Q: A glutamate on a helix of a PadR family transcriptional regulator from a Mycoplasmatota bacterium meets an antibody Fv through a salt bridge, a hydrogen bond and packing. What surrounds it?

The target is MDTQFKKGVVEVCVLNELKKEDTYGYKLVKSLSLVLEIGESTIYTMLRKLTNDGNLEVYEREGTDGPRRKYYSLTGIGNKRLLILIDEWELFSTKVNNLIGGLENE

The starting antibody is VH: EVKLVESGGGLVQPGGSLSLSCAASGFPFPEYAMTWVRQPPGKALEWLALIRPEADGDTTEYSASVKGRFTISRDNSQSILYLQMNALRAEDSATYYCTRLGRGLFALRYWGQGTTLTVSS VL: DIQMTQSPASLSVSVGETVTITCRATKNIGFYLAWYQQKQGRSPQLLVYADDILADGVPSRFSGSGSGTQFSLRINSLQSEDFGNYYCQHASSSPSTFGGGTKLEIK

Predicted complex (target, then binder):
Amino acid sequence: MDTQFKKGVVEVCVLNELKKEDTYGYKLVKSLSLVLEIGESTIYTMLRKLTNDGNLEVYEREGTDGPRRKYYSLTGIGNKRLLILIDEWELFSTKVNNLIGGLENE
Amino acid sequence: EVKLVESGGGLVQPGGSLSLSCAASGFPFPEYAMTWVRQPPGKALEWLALIRPEADGDTTEYSASVKGRFTISRDNSQSILYLQMNALRAEDSATYYCTRLGRGLFALRYWGQGTTLTVSS
Amino acid sequence: DIQMTQSPASLSVSVGETVTITCRATKNIGFYLAWYQQKQGRSPQLLVYADDILADGVPSRFSGSGSGTQFSLRINSLQSEDFGNYYCQHASSSPSTFGGGTKLEIK
């Protein structure tokens, strides 16, 4: 899949994973990079942007198997952003699928 | 394009029963929660029931006004939403709307044209 | 269950005026508030969701605001097509509920 195409949805994916649970940057970046097949730097850049915009908070916590780590947490502003992005993705993807799907049904 | 078409309304005597249906198209129906909303003539909108997506087990919720009398259900293979209405009363007279919820927010973006039920002796 | 109290019940105003409709919830609903417009004989149409996000195609003269338990829909510079009924709805939990509605009439 085109890398530019994937970048358009990285934000919603990052926010959605953090809605499930707080986690530290390395863990999140590795899991999303694998699933989305996108460069890790793109995900780290998104984490910085979302934190600077107030969508995420960072706090320190002792990891399960290691030293203290910086964890990301979804803020109330970030949760609202996520829910809006899910609806916008559904609206946009429905429009695209209807447009493309008409070719399959002809 | 998302399309919702209600049908099955009509005239029913008090105590009677009626089943409404809503044909859905233009979206992957099993993935979405669906809702019935009614509006008595000249009155406000009233939320009645929802049914959750197939992945959530088609679980249901009801307003207190219809719980025990109305049953929401869905046929995911045919993309049809149903409302079985039993023990009908005069206050159930309304236009009934089929709506679809968004996955992230429970806003009702898509509405059918409505089907009208009249409960009268 | 969460109840929504909407006010005023009706307004009589002229084209070009600005109006505000309010909605109060009996419990904190965060930003899970939607506004709908319904014209005579038509189905409702979503105007605003998530408190302050305009639905696609809604003119910028509409705006939502508020949080928690108190919410407002503002319509600047009313147009003739804006007359009709307006409803708020909480979308925070099940069962959902609507406000009692506001009828916006031409003066």
């Amino acid at each position: 899949m085109d890398t530019q195409f994937k970048k358009g949805v990285v934000e919603v994916c990052v926010l959605n994973e953090l809605k499930k649970e707080d986690t530290y940057g390395y863990k999140l970046v590795k899991s999303l990079s694998l699933v989305l097949e996108i460069g890790e730097s793109t995900i780290y850049t998104m984490l910085r942007k979302l934190t600077n915009d107030g969508n995420l908070e960072v706090y320190e916590r002792e990891g399960t198997d290691g030293p203290r780590r910086k964890y990301y947490s979804l803020t109330g502003i970030g949760n609202k952003r996520l829910l809006i992005l899910i609806d916008e993705w559904e609206l946009f993807s429905t429009k695209v699928n209807n447009l493309i799907g008409g070719l399959e049904n002809e | 394009e998302v399309k919702l078409v209600e049908s099955g309304g009509g005239l029913v005597q008090p105590g009677g029963s009626l089943s409404l249906s809503c044909a859905a198209s233009g979206f992957p129906f099993p993935e979405y929660a669906m809702t019935w909303v009614r509006q008595p003539p000249g009155k406000a909108l009233e939320w009645l029931a929802l049914i959750r997506p197939e992945a959530d087990g088609d679980t249901t919720e009801y307003s207190a006004s219809v719980k025990g009398r109305f049953t929401i259900s869905r046929d995911n293979s045919q993309s049809i939403l149903y409302l079985q209405m039993n023990a009908l009363r005069a206050e159930d007279s309304a236009t009934y709307y089929c709506t679809r919820l968004g996955r992230g927010l429970f806003a009702l973006r898509y509405w059918g044209q409505g089907t009208t039920l009249t409960v009268s002796s | 269950d969460i109840q929504m109290t909407q006010s005023p019940a009706s307004l009589s105003v002229s084209v070009g005026e600005t109006v505000t409709i309010t909605c109060r919830a009996t419990k904190n609903i965060g930003f899970y508030l939607a506004w709908y417009q319904q014209k005579q004989g038509r189905s409702p149409q979503l105007l605003v969701y998530a408190d302050d996000i305009l639905a696609d195609g809604v003119p910028s003269r509409f705006s939502g605001s508020g949080s928690g338990t108190q919410f407002s829909l503002r319509i600047n510079s009313l147009q003739s097509e804006d007359f009709g009924n307006y409803y708020c709805q909480h979308a925070s939990s099940s069962p959902s509920t609507f406000g009692g509605g506001t009828k916006l009439e031409i003066k």

A: Every structure and outcome here is computed, with no experimental check. Numbering is sequential along each chain; H: and L: mark heavy and light chains, and target residues have no prefix. That glutamate, Glu90, meets H:Tyr32 and H:Arg103. Leu83 and Ile84 offer a hydrophobic patch, while Lys80 and Lys95 pair with light-chain aspartates.

Q: The first trial is H:G102L/H:R103K/H:G104A, in CDR-H3. The arginine grips Glu90, H:Gly102 grazes Asp87 and Glu90, and H:Gly104 grazes Leu83 and Ile86. Which way, if any, would binding move?

A: Upward, by prediction, making this the current lead. The arginine's bonds disappear, as does H:Leu105's contact with Ile84, but H:Lys103 and H:Ala104 rest against Ile86. Replacing two glycines may steady the loop, though no substitution is isolated.

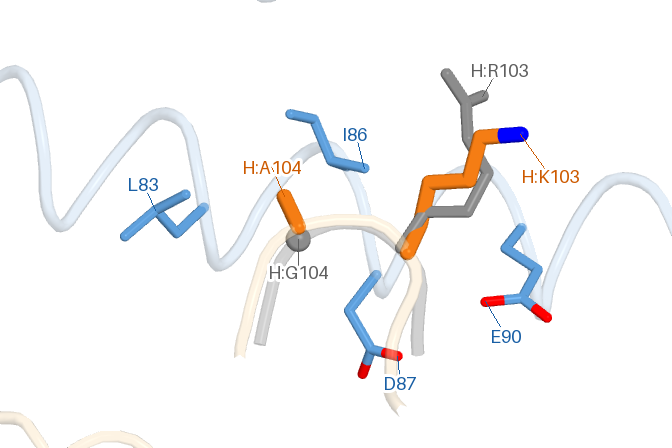
H:R103K/H:G104A near Leu83, Ile86, Asp87 and Glu90, with old side chains gray, new ones orange and target residues blue. In every panel, a dashed line is a polar contact in that particular model; only those that persist from model to model count as bonds in the text.

Q: H:D58Y changes a CDR-H2 residue with no lasting target contact. What is expected relative to the current lead?

A: Likely comparable binding, so the lead stays. The tyrosine finds no partner either, which probably explains it.

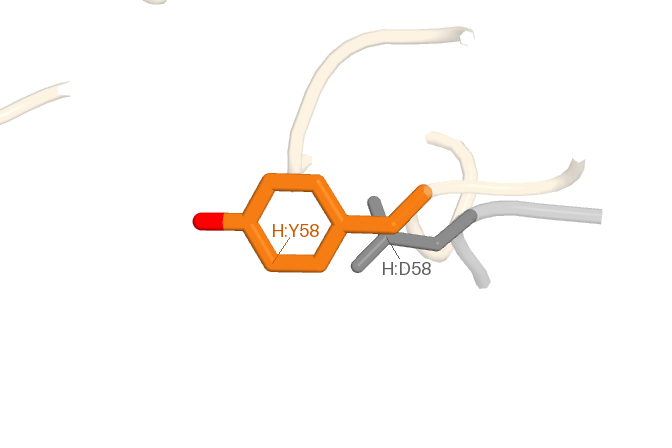
H:D58Y, with no target residue close enough to draw.

Q: H:Y32L replaces the CDR-H1 tyrosine that lies against Glu90 and hydrogen-bonds to it. The predicted consequence?

A: Improvement, and a large one; this becomes the current lead. The leucine has no steady contact, but the pose shifts. Backbone hydrogen bonds link H:Gly26 to Asn98 and H:Lys103 to Asp87, and H:Ala104 reaches Leu83. Asp87 loses H:Arg109 and L:Tyr49, and L:Tyr32 loosens from Leu83. Removing the bulky ring may let the antibody settle differently.

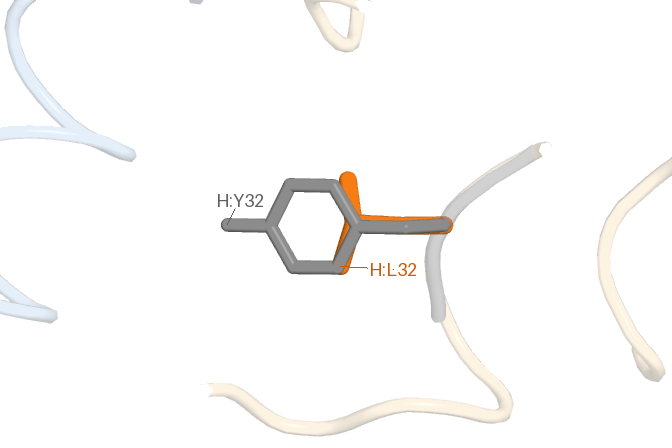
H:Y32L, with the old binder laid onto the new pose and no target residue close enough to draw.

Q: H:R100K alters a CDR-H3 salt bridge to Glu90. In what direction would binding go?

A: It is predicted to stay put, and the arginine remains. Lysine keeps the bridge, suggesting either positive side chain serves. Extra packing elsewhere on Glu90 and Leu91 brings no evident benefit.

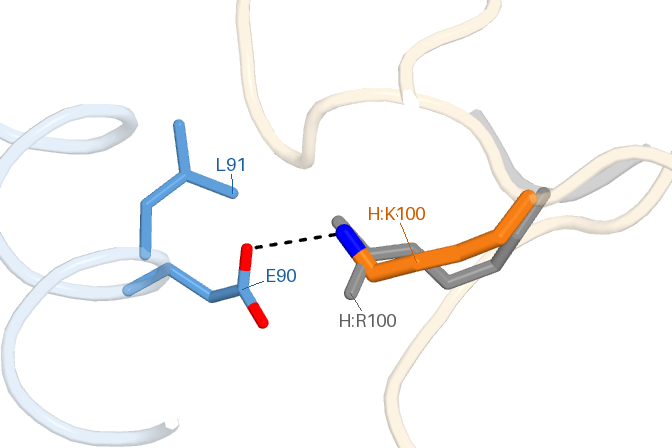
H:R100K beside Glu90 and Leu91.

Q: Take H:L102I/H:A104V/H:R109T/L:Y32L. H:Leu102 touches Asp87; H:Ala104 fits against Leu83 and Ile86, its backbone bonding to Asp87. H:Arg109 has no steady partner, and L:Tyr32 grazes Leu83. What is the expected outcome?

A: Likely much impaired, with no reliable pose to inspect. Beta-branched side chains may crowd the loop against the helix, but the four substitutions cannot be separated.

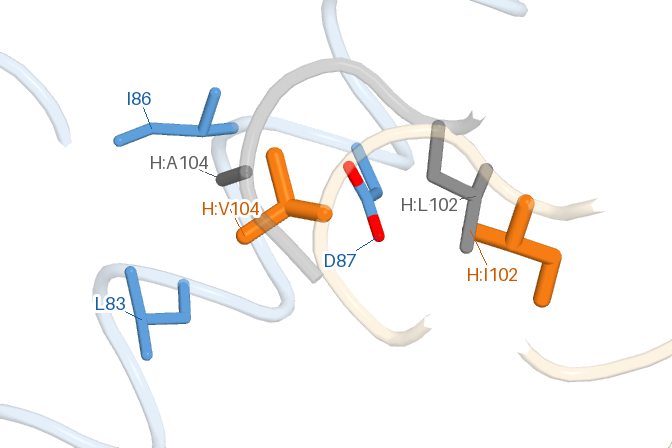
H:A104V/H:L102I near Leu83, Ile86 and Asp87.

Q: In H:G26A/H:L102S/H:L105A, the glycine's backbone bonds to Asn98 and H:Leu102 touches Asp87. H:Leu105 covers Leu83 and Ile84, with a backbone bond to Asp87. A verdict on the modelled effect?

A: Decline. Both backbone bonds survive and H:Ser102 hydrogen-bonds to Asp87, but the packing of both leucines is gone. Their combined loss may be the cost, though H:Ala26 could contribute.

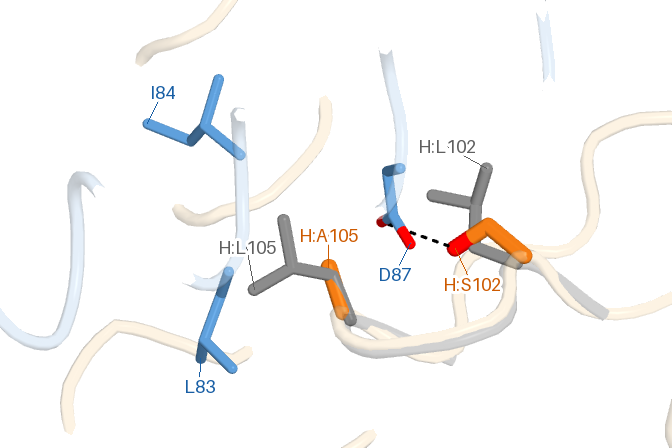
H:L105A/H:L102S near Leu83, Ile84 and Asp87.

Q: H:P28T/H:P30S/H:P53S removes prolines from CDR-H1 and CDR-H2. Only H:Pro28 brushes the target, at Thr94. Would binding shift either way?

A: Neither way, in the prediction. None of the replacements makes a lasting contact, so these prolines seem dispensable, but the current lead keeps them.

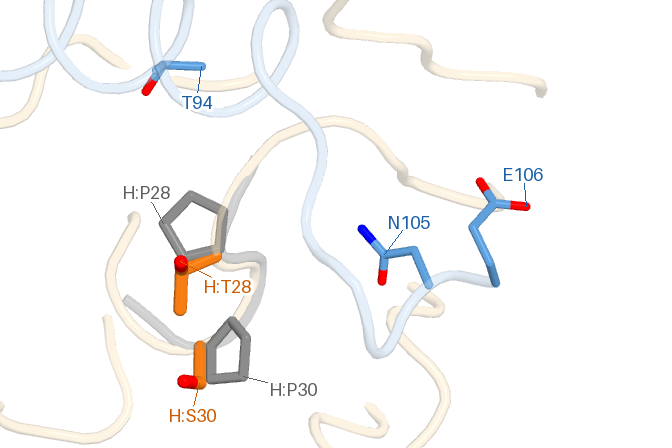
H:P28T/H:P30S with the target's Thr94, Asn105 and Glu106.

Q: Consider H:F27N/H:P30K/H:K103N/L:D52Q. H:Phe27 brushes Thr94, H:Pro30 has no partner, H:Lys103 meets Ile86 and bonds to Asp87, and L:Asp52 pairs with Lys80. How should binding compare?

A: It is predicted to be greatly impaired. H:Asn103 keeps the backbone bond and adds a hydrogen bond to Glu90, but leaves Ile86. L:Asp51 takes over Lys80, and H:Gly26 loses Asn98. The new polar contacts apparently cannot offset the losses.

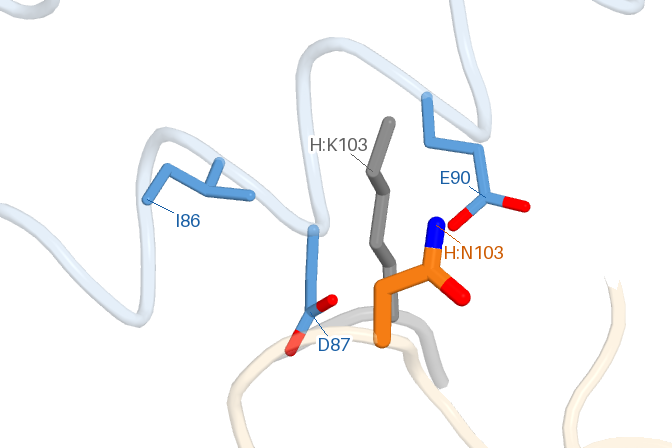
H:K103N near Ile86, Asp87 and Glu90.

Q: H:L105S alone removes the leucine covering Leu83 and Ile84. The predicted consequence?

A: None, and the lead stands. Serine keeps the backbone bond to Asp87 and adds another hydrogen bond to it, while packing appears elsewhere on Glu90 and Leu91. These may compensate for the lost hydrophobic cover.

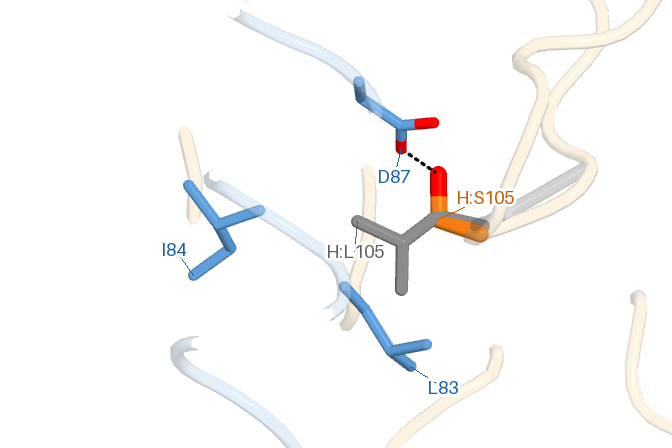
H:L105S near Leu83, Ile84 and Asp87.

Q: In H:P28I/H:D56E/H:K103L/H:R109L, the lysine engages Ile86 and Asp87, the proline brushes Thr94, and the others lack steady contacts. Where would binding head?

A: Sharply downward, by prediction. No dependable pose emerges, so contacts cannot explain it. Losing two positive charges and facing an acidic surface is one possibility.

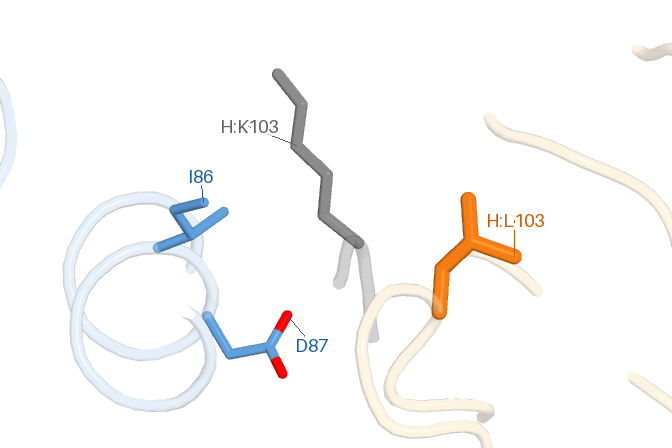
H:K103L beside Ile86 and Asp87.

Q: What is expected of H:R109L/L:I53V/L:A91S/L:S94T? Only L:Ile53, in CDR-L2, has a steady contact, with Ile84.

A: Likely improved binding, and all four enter the current lead. H:Leu109 reaches Leu91, L:Val53 keeps Ile84, and H:Leu32 and H:Lys103 settle against Glu90. The two CDR-L3 replacements remain unengaged. The hydrophobic pairing with Leu91 is a plausible cause, though it is not isolated.

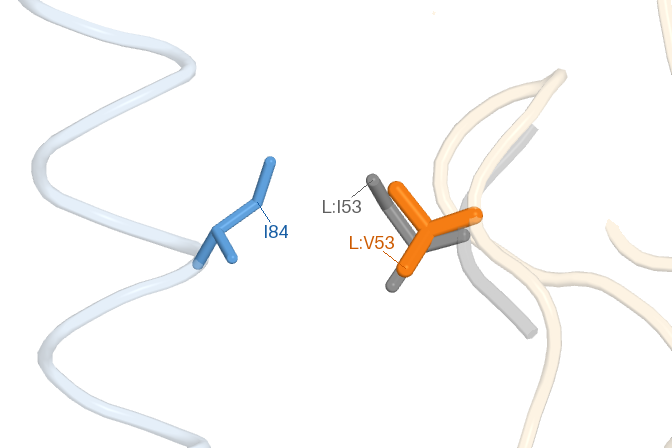
L:I53V beside Ile84.

Q: H:G26R/H:R100N/H:L102Q/L:Y32V changes residues that meet Asn98, Glu90, Asp87 and, faintly, Leu83, respectively. A verdict on the prediction?

A: Decline, a steep one. The pose is too uncertain to read. Asparagine cannot keep the salt bridge to Glu90, which may be part of the cause.

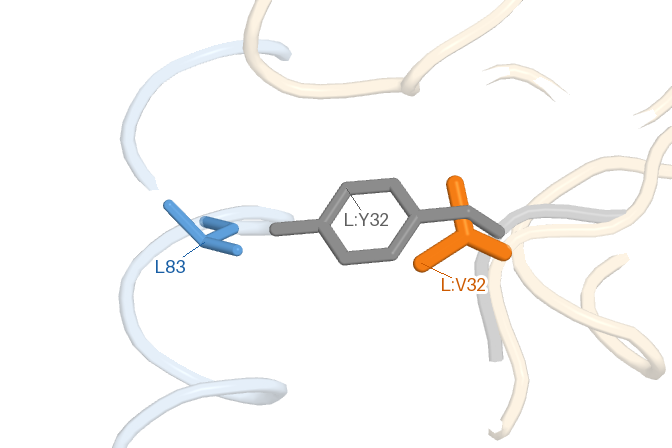
L:Y32V near Leu83, with the variant laid onto the earlier design's pose.

Q: L:F31K replaces the CDR-L1 ring lying against Lys80 and Leu83. Which way would that send binding?

A: Far downward in the prediction, with no convincing pose. This lone substitution shows that the position matters. Lysine probably sacrifices hydrophobic packing while bringing a like charge toward Lys80.

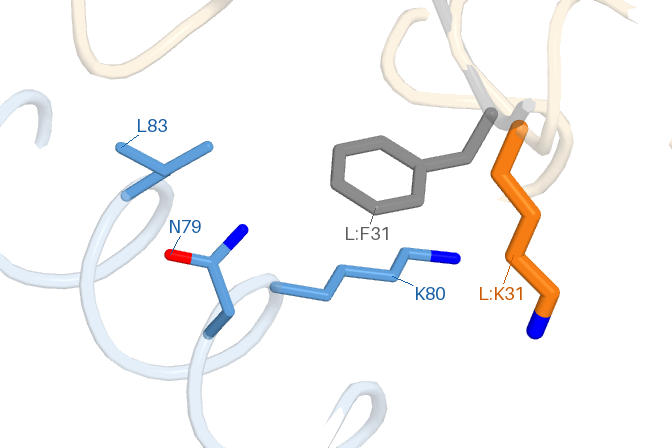
L:F31K near Asn79, Lys80 and Leu83, laid onto the earlier design's pose.

Q: H:L32I/H:R100Y/L:F31Y/L:Y32M changes two partners of Glu90, that same ring, and the tyrosine grazing Leu83. What is expected against the current lead?

A: Likely impaired binding. H:Ile32 still meets Glu90, but H:Tyr100 trades the salt bridge for packing on Leu91, and H:Glu31 sits close to Glu90. L:Tyr31 keeps only Lys80, and L:Met32 has no steady contact. Charge repulsion and reduced cover of Leu83 could both contribute.

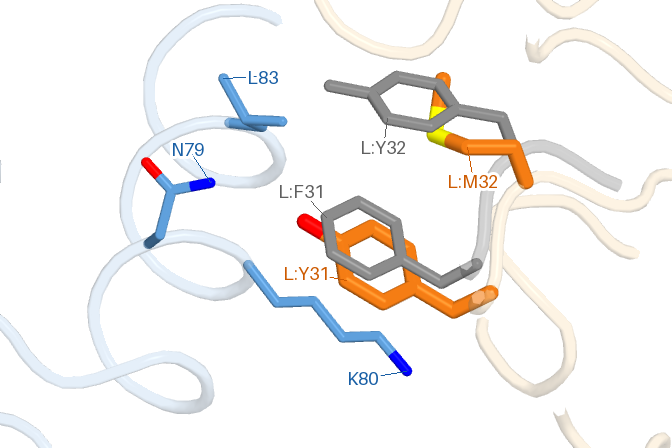
L:F31Y/L:Y32M near Asn79, Lys80 and Leu83.

Q: In H:P28L/H:L32N/H:L105Y/L:D56Q, the proline skims Glu90 and Thr94, and H:Leu32 touches Glu90. H:Leu105 meets Leu83, Ile84 and Asp87, and L:Asp56 pairs with Lys95. The modelled effect, briefly?

A: A large decline. H:Tyr105 preserves the leucine's contacts and H:Leu28 reaches the target's Leu103. However, H:Asn32 leaves Glu90, L:Phe31 leaves Leu83, and the Lys95 salt bridge becomes a hydrogen bond. Those losses may add up.

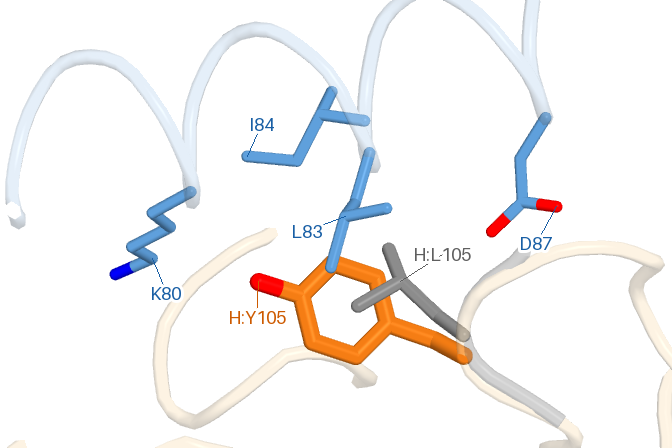
H:L105Y near Lys80, Leu83, Ile84 and Asp87.

Q: With H:G26N/H:K103E/L:F31W/L:Y32I, the glycine bonds to Asn98 and the lysine meets Ile86, Asp87 and Glu90. The phenylalanine covers Lys80 and Leu83, which the tyrosine grazes. Any direction for binding?

A: Steeply downward, as computed, and no trustworthy pose remains. Glutamate beside Asp87 and Glu90 would plausibly be repelled, although the other substitutions may share the blame.

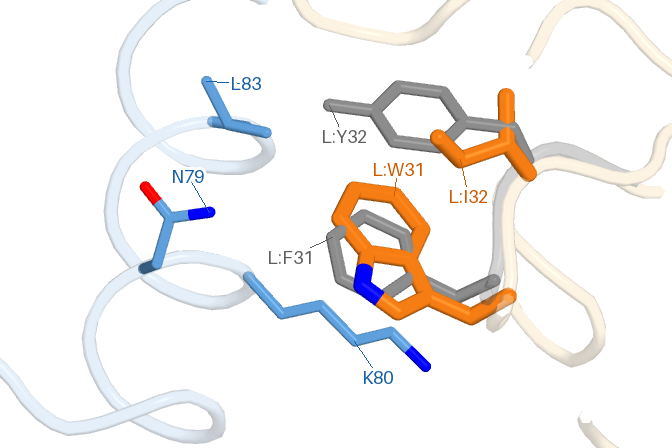
L:F31W/L:Y32I near Asn79, Lys80 and Leu83, laid onto the earlier design's pose.

Q: H:L32I alone swaps the leucine against Glu90 for its isomer. What is the expected outcome?

A: Likely comparable binding, so leucine stays. Isoleucine makes the same contact, suggesting that the earlier decline involving H:L32I owes more to its companions.

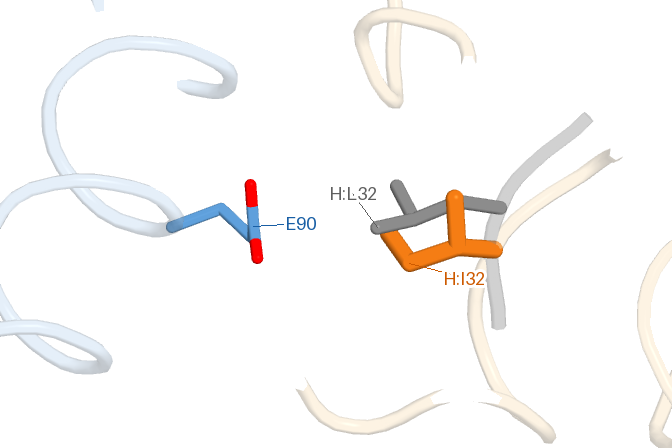
H:L32I beside Glu90.

Q: Which design comes out best overall?

A: The one carrying H:Y32L/H:G102L/H:R103K/H:G104A/H:R109L and L:I53V/L:A91S/L:S94T. It is predicted to bind far better than the start, with a confidently modelled interface.

Its sequence is VH: EVKLVESGGGLVQPGGSLSLSCAASGFPFPELAMTWVRQPPGKALEWLALIRPEADGDTTEYSASVKGRFTISRDNSQSILYLQMNALRAEDSATYYCTRLLKALFALLYWGQGTTLTVSS VL: DIQMTQSPASLSVSVGETVTITCRATKNIGFYLAWYQQKQGRSPQLLVYADDVLADGVPSRFSGSGSGTQFSLRINSLQSEDFGNYYCQHSSSTPSTFGGGTKLEIK

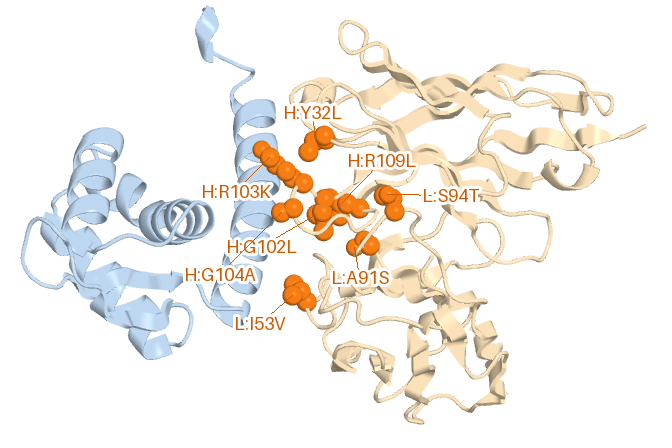
The whole final complex, with the target pale blue, the binder pale orange and side chains that differ from the start as orange spheres.

Q: What does this target want from a binder?

A: The predictions favor a CDR-H3 whose backbone bonds to Asp87 from H:Lys103, H:Ala104 and H:Leu105, with H:Leu102 alongside and side chains covering Leu83, Ile84 and Ile86. Serine is tolerated in place of H:Leu105. Near Glu90, they favor arginine or lysine at H:100 and leucine or isoleucine over tyrosine at H:32.

Around that core, they favor L:Phe31 against Lys80 and Leu83, and aliphatic contacts from L:Val53 to Ile84 and H:Leu109 to Leu91. L:Asp52 and L:Asp56 pair with Lys80 and Lys95, and H:Gly26 bonds to Asn98.

The clearest thing to avoid is lysine at L:31. Removing positive charge at H:100 or H:103, neutralizing those aspartates, or enlarging H:Ala104 also looks unfavorable, though that evidence comes only from combined substitutions.